Side-chain substitutions in a minibinder against a ParB/Sulfiredoxin domain

The starting design was a 91-residue minibinder that set its first helix and first strand against a ParB/Sulfiredoxin domain-containing protein from Pseudomonadota. All structures and shifts in binding described here came from computation, not experiment.

Target sequence: MQTISSQHFLDDDIVAAKLAAQDFEVSVSPEFEFDGQVIRVVLDGHHSLAAAKLAGVEPEWVTADATKNDTVALLERGDIETFLEATWGDGDYYNVDTKECVW

Starting design: QKYYLRIKIYAPGLSFREKLAINKQLRKALENFDPEKIADALARLTTDGVEGSPDQITFRLDSGNEFTLRVSVSIDKEKGKVNIILRAPPN

The two are predicted to dock like this:
């Protein structure tokens, strides 16, 4: 399973604030299969993720609830490409651990 | 100074996979770009499958499909970011 993100640009001041507050909560999609790979998408908390990596700690992963999130509900219906377009941020999707582009 | 390429594609007639392919082709074509000459670099692209002009870029995908998109570019030197916006052709 890979955790992926499409947000490349981060504000260093915000990352520093998250680190100081020890705010390492990262919102992710449920796991899903796409293109033969099992993945989940970072939905929110990109600066907290960067802060956790600076601190050398595992992020606090929180899986978004599809019953209360219309974007995540797209995954539950099998509308995976629509979901990926809705969550597409400022660049290519990349593995948050390896930094390599997924596709 | 290191620059990040931000590529956004606003083309409702293209699928997500087609947008992914276009993004990859453009990033590869620009892997050694000079940020201060990015508009000139885009206009002169002749890498396999990517052909630029002053305001448009044509992409030939591995599928054989071909797409021409309007291009605009802006540079944020303070944050080290180049924004490249691709849009469906003019009406």
């Amino acid at each position: 399973m890979q955790t992926i993100s499409s947000q490349h640009f981060l504000d260093d001041d915000i990352v520093a604030a998250k680190l100081a507050a020890q705010d390492f909560e990262v919102s992710v999609s449920p796991e899903f299969e796409f293109d033969g790979q099992v993945i989940r998408v970072v939905l929110d908390g990109h600066h907290s993720l960067a802060a956790a990596k600076l601190a050398g700690v595992e992020p606090e992963w929180v899986t978004a609830d599809a019953t209360k999130n219309d974007t995540v509900a797209l995954l539950e219906r099998g509308d995976i490409e629509t979901f990926l377009e809705a969550t597409w941020g400022d660049g290519d999707y990349y593995n948050v651990d390896t930094k390599e582009c997924v596709w | 100074q290191k620059y990040y390429l931000r590529i956004k594609i606003y083309a409702p007639g293209l699928s997500f996979r087609e947008k992914l392919a276009i993004n990859k082709q453009l990033r590869k074509a620009l892997e050694n770009f000079d940020p201060e000459k990015i508009a000139d670099a885009l206009a002169r692209l002749t890498t396999d499958g990517v052909e630029g002009s002053p305001d448009q870029i044509t992409f030939r995908l591995d599928s054989g499909n071909e797409f021409t998109l309007r291009v605009s570019v802006s540079i944020d030197k303070e944050k080290g970011k180049v924004n490249i916006i691709l849009r469906a052709p003019p009406n």

On the binder's helix, Phe16 sat among the target's Glu81, Leu84, Glu85, Trp88, Tyr93 and Trp103, and Leu20 lay against both tryptophans. Binder Arg17 and Lys19 formed salt bridges with acidic target residues, while Lys24 hydrogen-bonded to the backbone of target Trp103. From the strand, Tyr4, Arg6 and Lys8 reached the target's His8, Asp90 and Gly89, respectively, and the binder's loop residue Lys79 touched target Phe9.

1. Changing arginine 17 to methionine and leucine 20 to asparagine, both in the helix, gave a better predicted binder. Arg17 had touched target Phe34 and paired with Asp35 and Glu81; methionine gave up those salt bridges and lay against Phe34, Asp35 and Trp103. Asn20 stayed on target Trp88 and hydrogen-bonded to the Trp103 backbone, which a leucine side chain cannot do. Neither substitution could be credited alone, and both entered the parent sequence, the best design so far.

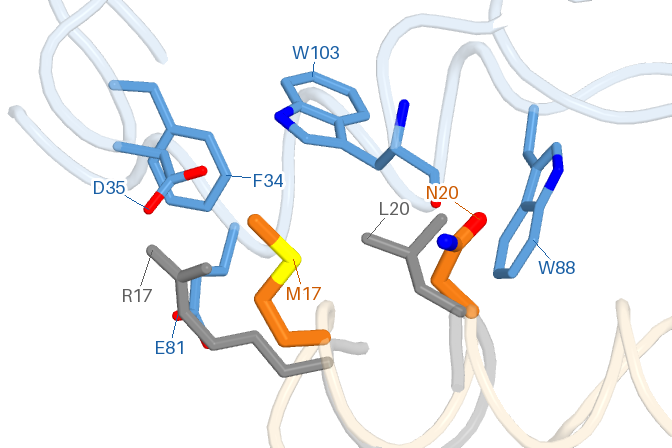
Arginine 17 to methionine and leucine 20 to asparagine, with old side chains gray, new ones orange, and target Phe34, Asp35, Glu81, Trp88 and Trp103 blue. These views use one predicted model apiece and draw its polar contacts as dashes; the discussion ignores those that don't recur across predictions.

2. With asparagine 20 to methionine, the mutant ranked about level with the parent sequence, which kept Asn20. Methionine exchanged the hydrogen bond for packing on target Trp103 and still touched Trp88, while binder Asn23 gained a hydrogen bond to target Asp92 and Lys24 lost its salt bridge there. Gains and losses appeared to cancel.

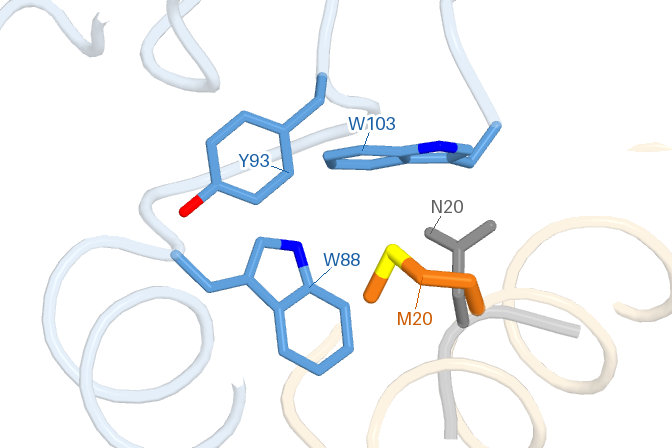
Asparagine 20 to methionine, beside target Trp88, Tyr93 and Trp103.

3. The helix substitution phenylalanine 16 to methionine made a far poorer predicted binder and was dropped. The ring had nestled among target Phe34, Glu81, Leu84, Trp88, Tyr93 and Trp103, whereas the mutant could not be placed reliably on the target. A flexible chain probably filled this largely aromatic pocket less well than a broad, rigid ring.

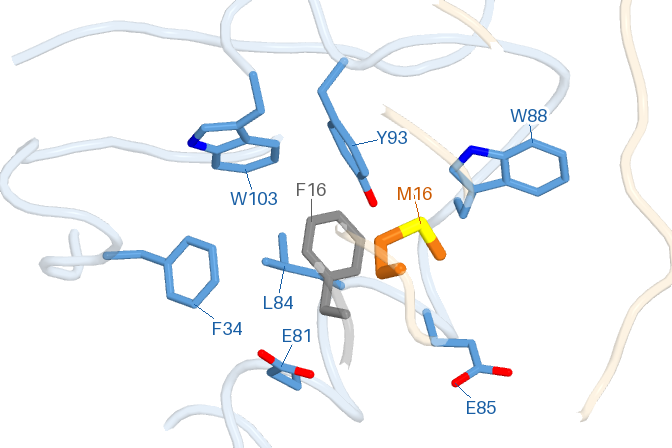
Phenylalanine 16 to methionine, among target residues including Phe34, Leu84, Trp88, Tyr93 and Trp103.

4. A mutant combining asparagine 20 to leucine with glutamate 66 to valine ranked lower and was set aside. Leucine removed the amide that had bonded to the target's Trp103 backbone, while Glu66, on the binder's fourth strand, had made no lasting target contact. No trustworthy arrangement of the complex emerged, and the effects of the two substitutions could not be separated.

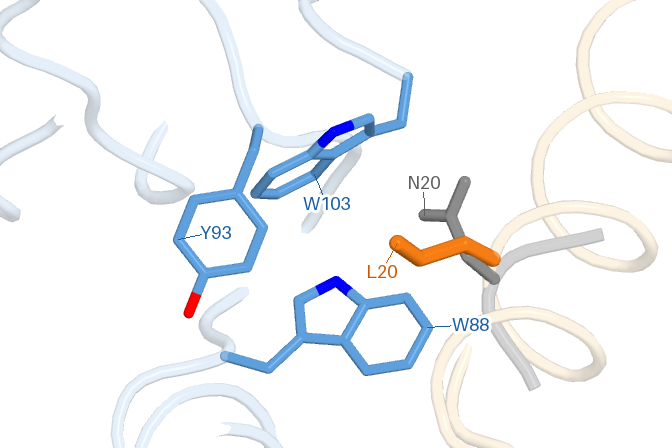
Asparagine 20 to leucine, near target Trp88, Tyr93 and Trp103.

5. Asparagine 20 to alanine produced a poorer predicted binder, so asparagine stayed. The methyl group only grazed target Trp88 and offered no hydrogen bond to Trp103. Since methionine had been tolerated, the position seemed to need either a polar bond or enough flexible reach to cover the tryptophans.

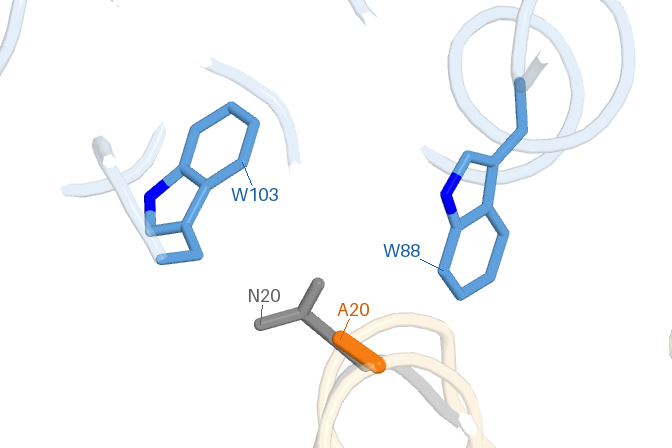
Asparagine 20 to alanine, with target Trp88 and Trp103.

6. On the first strand, lysine 8 to aspartate left the ranking essentially unchanged and was not adopted. Lysine had hydrogen-bonded to the backbone of target Trp88, and aspartate found no stable partner. Binder Arg6 picked up a bond to that same backbone, which may have compensated.

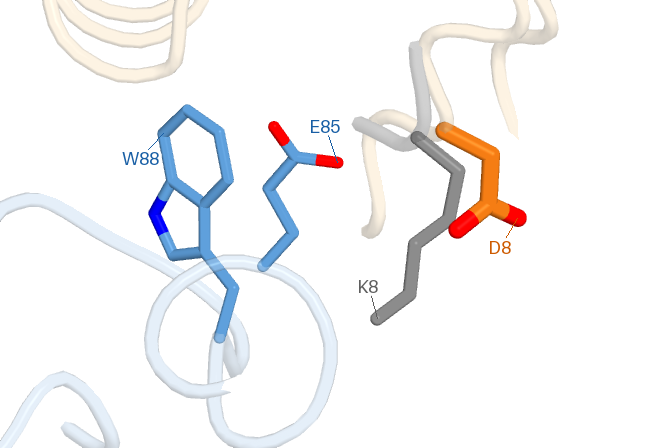
Lysine 8 to aspartate, with target Glu85 and Trp88.

7. Changing arginine's shorter relative, lysine 24, to arginine in the helix yielded a far better predicted binder, which became the parent sequence. Lysine had lain against target Asp92 and Trp103, with a salt bridge to the former. Arginine kept the hydrogen bond to the Trp103 backbone and rested on Asp92 and Cys101, without that salt bridge. Elsewhere, binder Lys2 reached target Phe9 and Leu10, and Arg6 met target Asp90. The flat guanidinium group may have fitted these loops better and helped settle the rest of the interface.

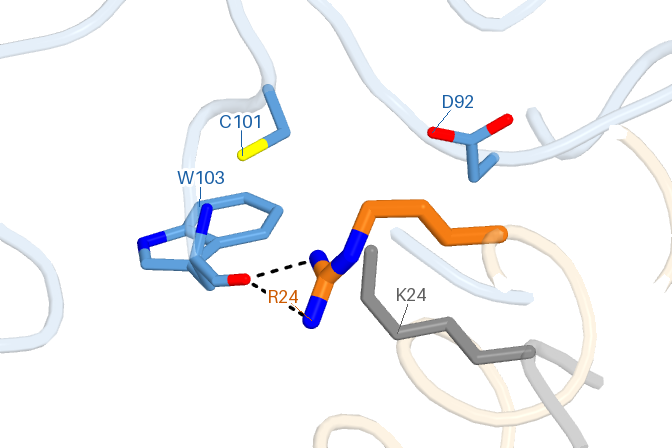
Lysine 24 to arginine, beside target Asp92, Cys101 and Trp103.

8. Phenylalanine 16 to methionine, now made alongside Arg24, ranked far lower and was discarded. The ring had occupied the same target pocket around Trp88, Tyr93 and Trp103, and without it the binder's placement again became uncertain. Arg24 evidently could not make up for its loss.

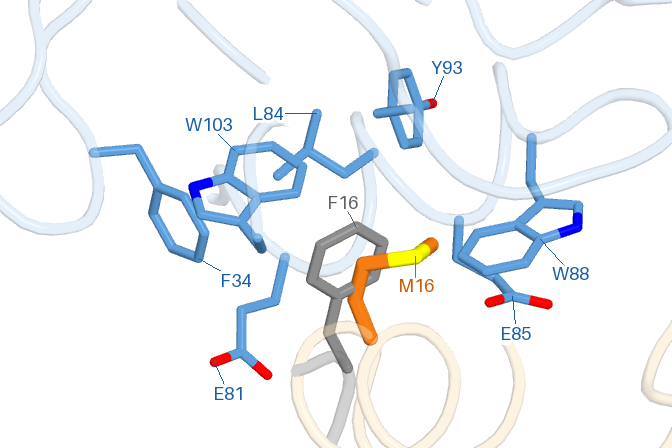
Phenylalanine 16 to methionine, with target Phe34, Glu81, Leu84, Glu85, Trp88, Tyr93 and Trp103.

9. Further along the helix, arginine 27 to histidine gave a far poorer predicted binder and was not kept. Arginine had touched target His8 and held Asp90 through a salt bridge and a hydrogen bond to its backbone. Histidine, shorter and mostly uncharged, retained only the His8 contact. Binder Lys2, Ile7 and Lys8 also lost hydrogen bonds to the target, suggesting that the grip on Asp90 supported neighboring contacts.

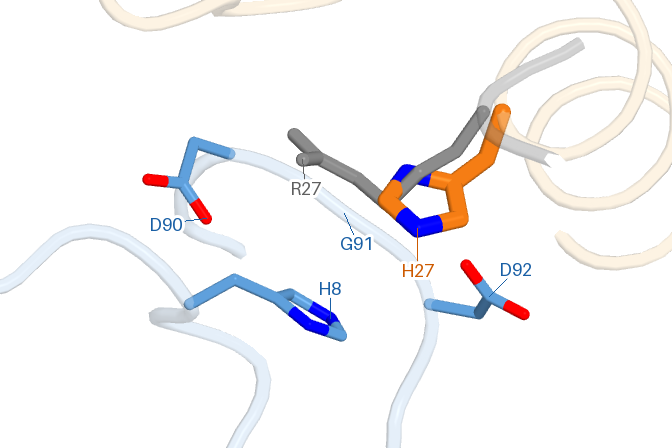
Arginine 27 to histidine, near target His8, Asp90, Gly91 and Asp92.

10. Together, serine 63 to asparagine in a loop and leucine 86 to tryptophan in the fifth strand ranked far lower, and neither was retained. Neither position engaged the target steadily, before or after. Binder Lys8 lost a hydrogen bond to target Gly89 and Arg27 gained contact with target Gly91, but these shifts did not explain so large a drop.

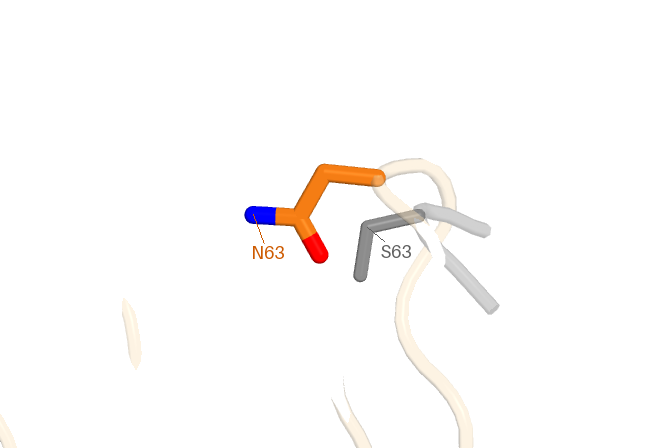
Serine 63 to asparagine, with the old binder laid onto the new pose and no target residue near enough to draw.

11. The mutant carrying arginine 24 to leucine was a far poorer predicted binder, and arginine remained. Arg24 had spanned target Asp92, Cys101 and the Trp103 backbone; with leucine, no dependable binding mode was found. As lysine had also supported a defined interface, this site probably suited a long, positively charged side chain.

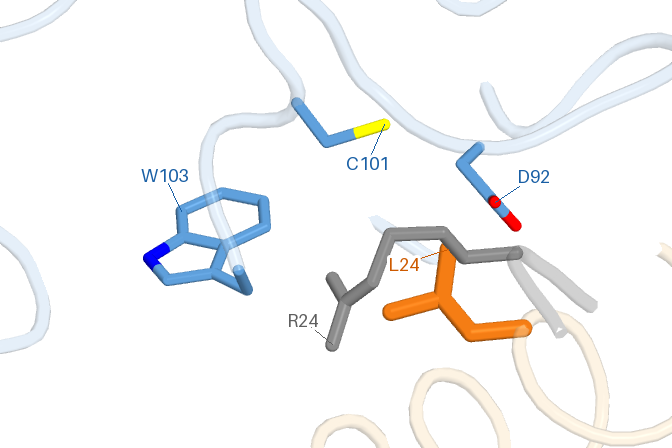
Arginine 24 to leucine, with target Asp92, Cys101 and Trp103.

12. Isoleucine 7 to serine, on the first strand, ranked lower and was left behind. The main-chain hydrogen bond between Ile7 and target Asp90 disappeared, as did the packing of binder Tyr4 and Arg6 on Asp90. New salt bridges from Arg24 and Arg27 to target Asp92 did not offset the change. Isoleucine favors strand conformations, so its role may have been to hold the backbone in position.

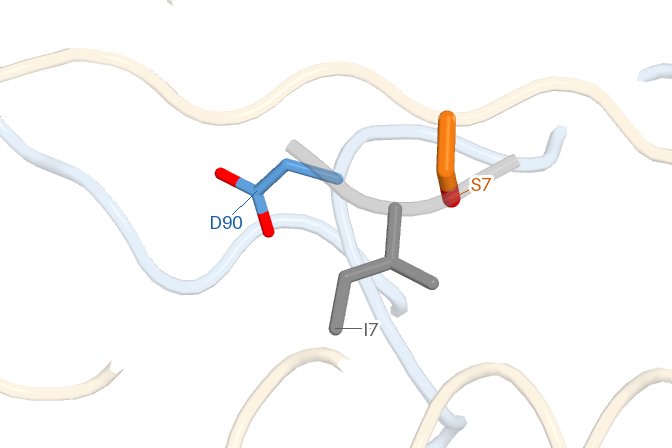
Isoleucine 7 to serine, beside target Asp90.

13. Pairing tyrosine 4 to arginine in the strand with lysine 19 to glutamate in the helix made a far poorer predicted binder, which was rejected. Tyr4 had rested on target Phe9 and Asp90, while Lys19 had touched target Trp88 and paired with Glu85. The mutant had no well-defined position on the target. Lost ring packing and repulsion from Glu85 were both plausible causes, but neither was tested alone.

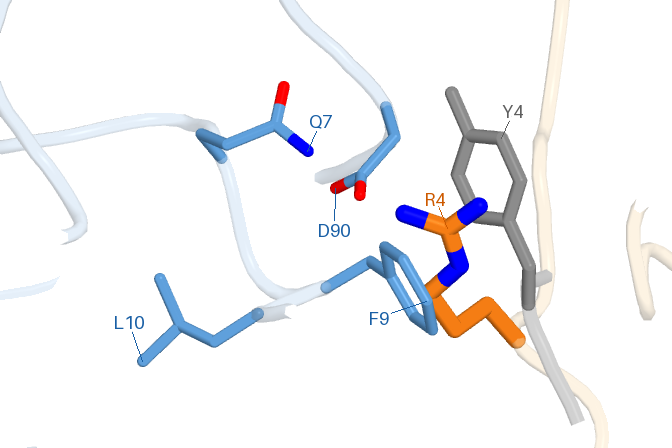
Tyrosine 4 to arginine, with the mutant laid onto the earlier design's pose near target Gln7, Phe9, Leu10 and Asp90.

14. In the helix, asparagine 23 to alanine ranked higher and joined the parent sequence. Asparagine had contacted target Gly91 and Asp92, hydrogen-bonding to the latter's backbone; alanine sat against Trp88 and Asp92. Binder Ile7 gained a backbone hydrogen bond to target Trp88, Lys8 switched from bonding to packing there, and Asn20 gained packing on target Trp103. A small, helix-favoring residue may have let the surfaces fit more closely.

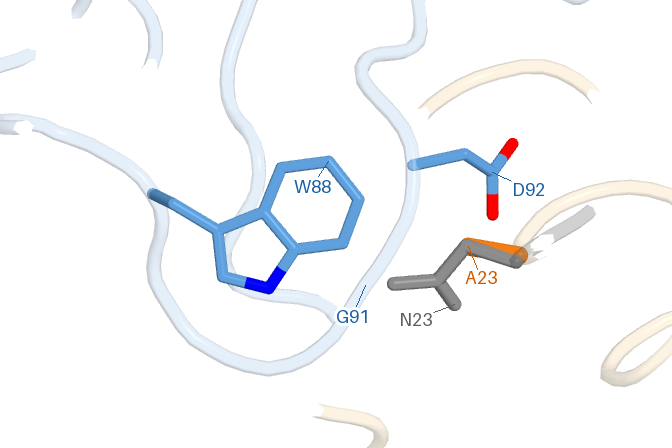
Asparagine 23 to alanine, with target Trp88, Gly91 and Asp92.

15. Aspartate 48 to glycine made no appreciable difference to predicted binding, and the parent sequence stood. This binder loop position had no persistent target contact with either residue, consistent with the neutral result.

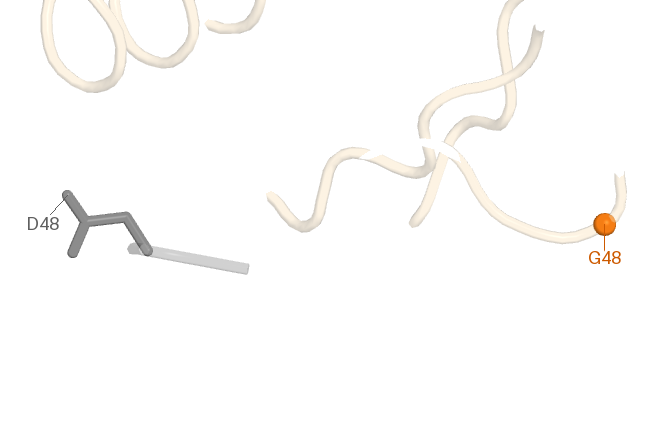
Aspartate 48 to glycine, with the old binder laid onto the new pose and no target residue within drawing range.

16. When asparagine 20 to methionine was combined with arginine 24 to lysine, the mutant ranked far lower and was abandoned. Asn20 had by then been touching target Trp88, Asp92 and Trp103 and bonding to the Tyr93 backbone, whereas methionine met only Trp88. Lys24 bonded to the target's Trp103 backbone but lacked arginine's packing on Asp92 and Cys101. The earlier single substitutions pointed toward position 24, although methionine might have cost more beside Ala23.

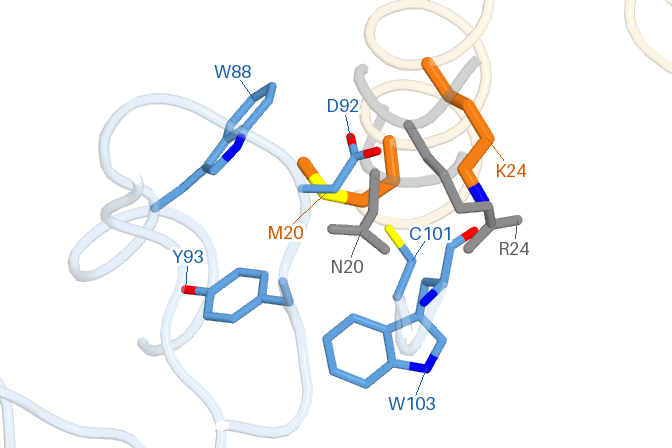
Asparagine 20 to methionine and arginine 24 to lysine, among target Trp88, Asp92, Tyr93, Cys101 and Trp103.

17. Arginine 27 to lysine ranked roughly even with the parent sequence, which kept arginine. Lysine lost the hydrogen bond to the target's Asp90 backbone and the salt bridge to Asp92, but touched His8, Asp90 and Gly91 and preserved the Asp90 salt bridge. Set beside the histidine result, this suggested that a positive charge reaching Asp90 mattered most.

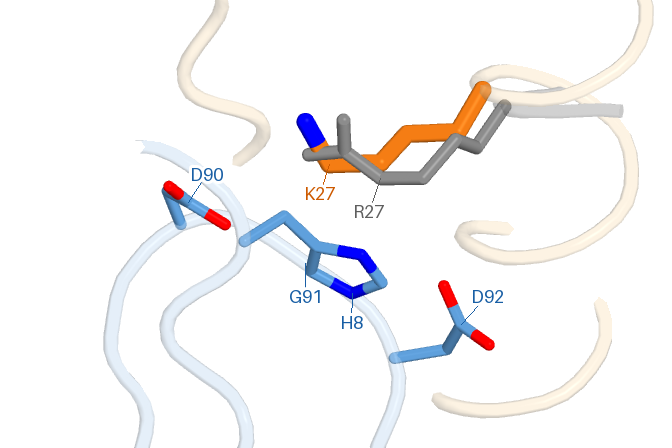
Arginine 27 to lysine, near target His8, Asp90, Gly91 and Asp92.

The best design was mutant 14, carrying arginine 17 to methionine, leucine 20 to asparagine, asparagine 23 to alanine and lysine 24 to arginine. It was a far better predicted binder than the start, with a confidently modelled interface.

Final design: QKYYLRIKIYAPGLSFMEKNAIARQLRKALENFDPEKIADALARLTTDGVEGSPDQITFRLDSGNEFTLRVSVSIDKEKGKVNIILRAPPN

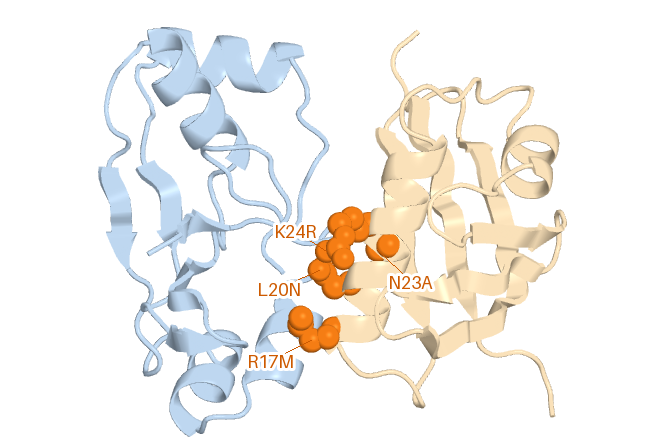
The whole final complex, with the target pale blue, the binder pale orange and the side chains that differ from the start as orange spheres.

Against this target, the predictions favored a binder helix with phenylalanine at 16 in the aromatic pocket, a small alanine at 23 against target Trp88, arginine at 24 on target Asp92 and Cys101, and arginine or lysine at 27 reaching target Asp90. Methionine at 17 and asparagine at 20 were favored as a pair near target Trp103, and isoleucine at 7 appeared to support the strand's backbone bonds. Choices to avoid were methionine at 16, alanine at 20, leucine at 24, histidine at 27 and serine at 7. Binder Tyr4 and Lys19 looked worth keeping, as did Ser63 and Leu86 away from the interface, though each was changed only within a pair. Overall, close fit around the target's tryptophans and well-placed positive side chains seemed to count for more than simply adding salt bridges.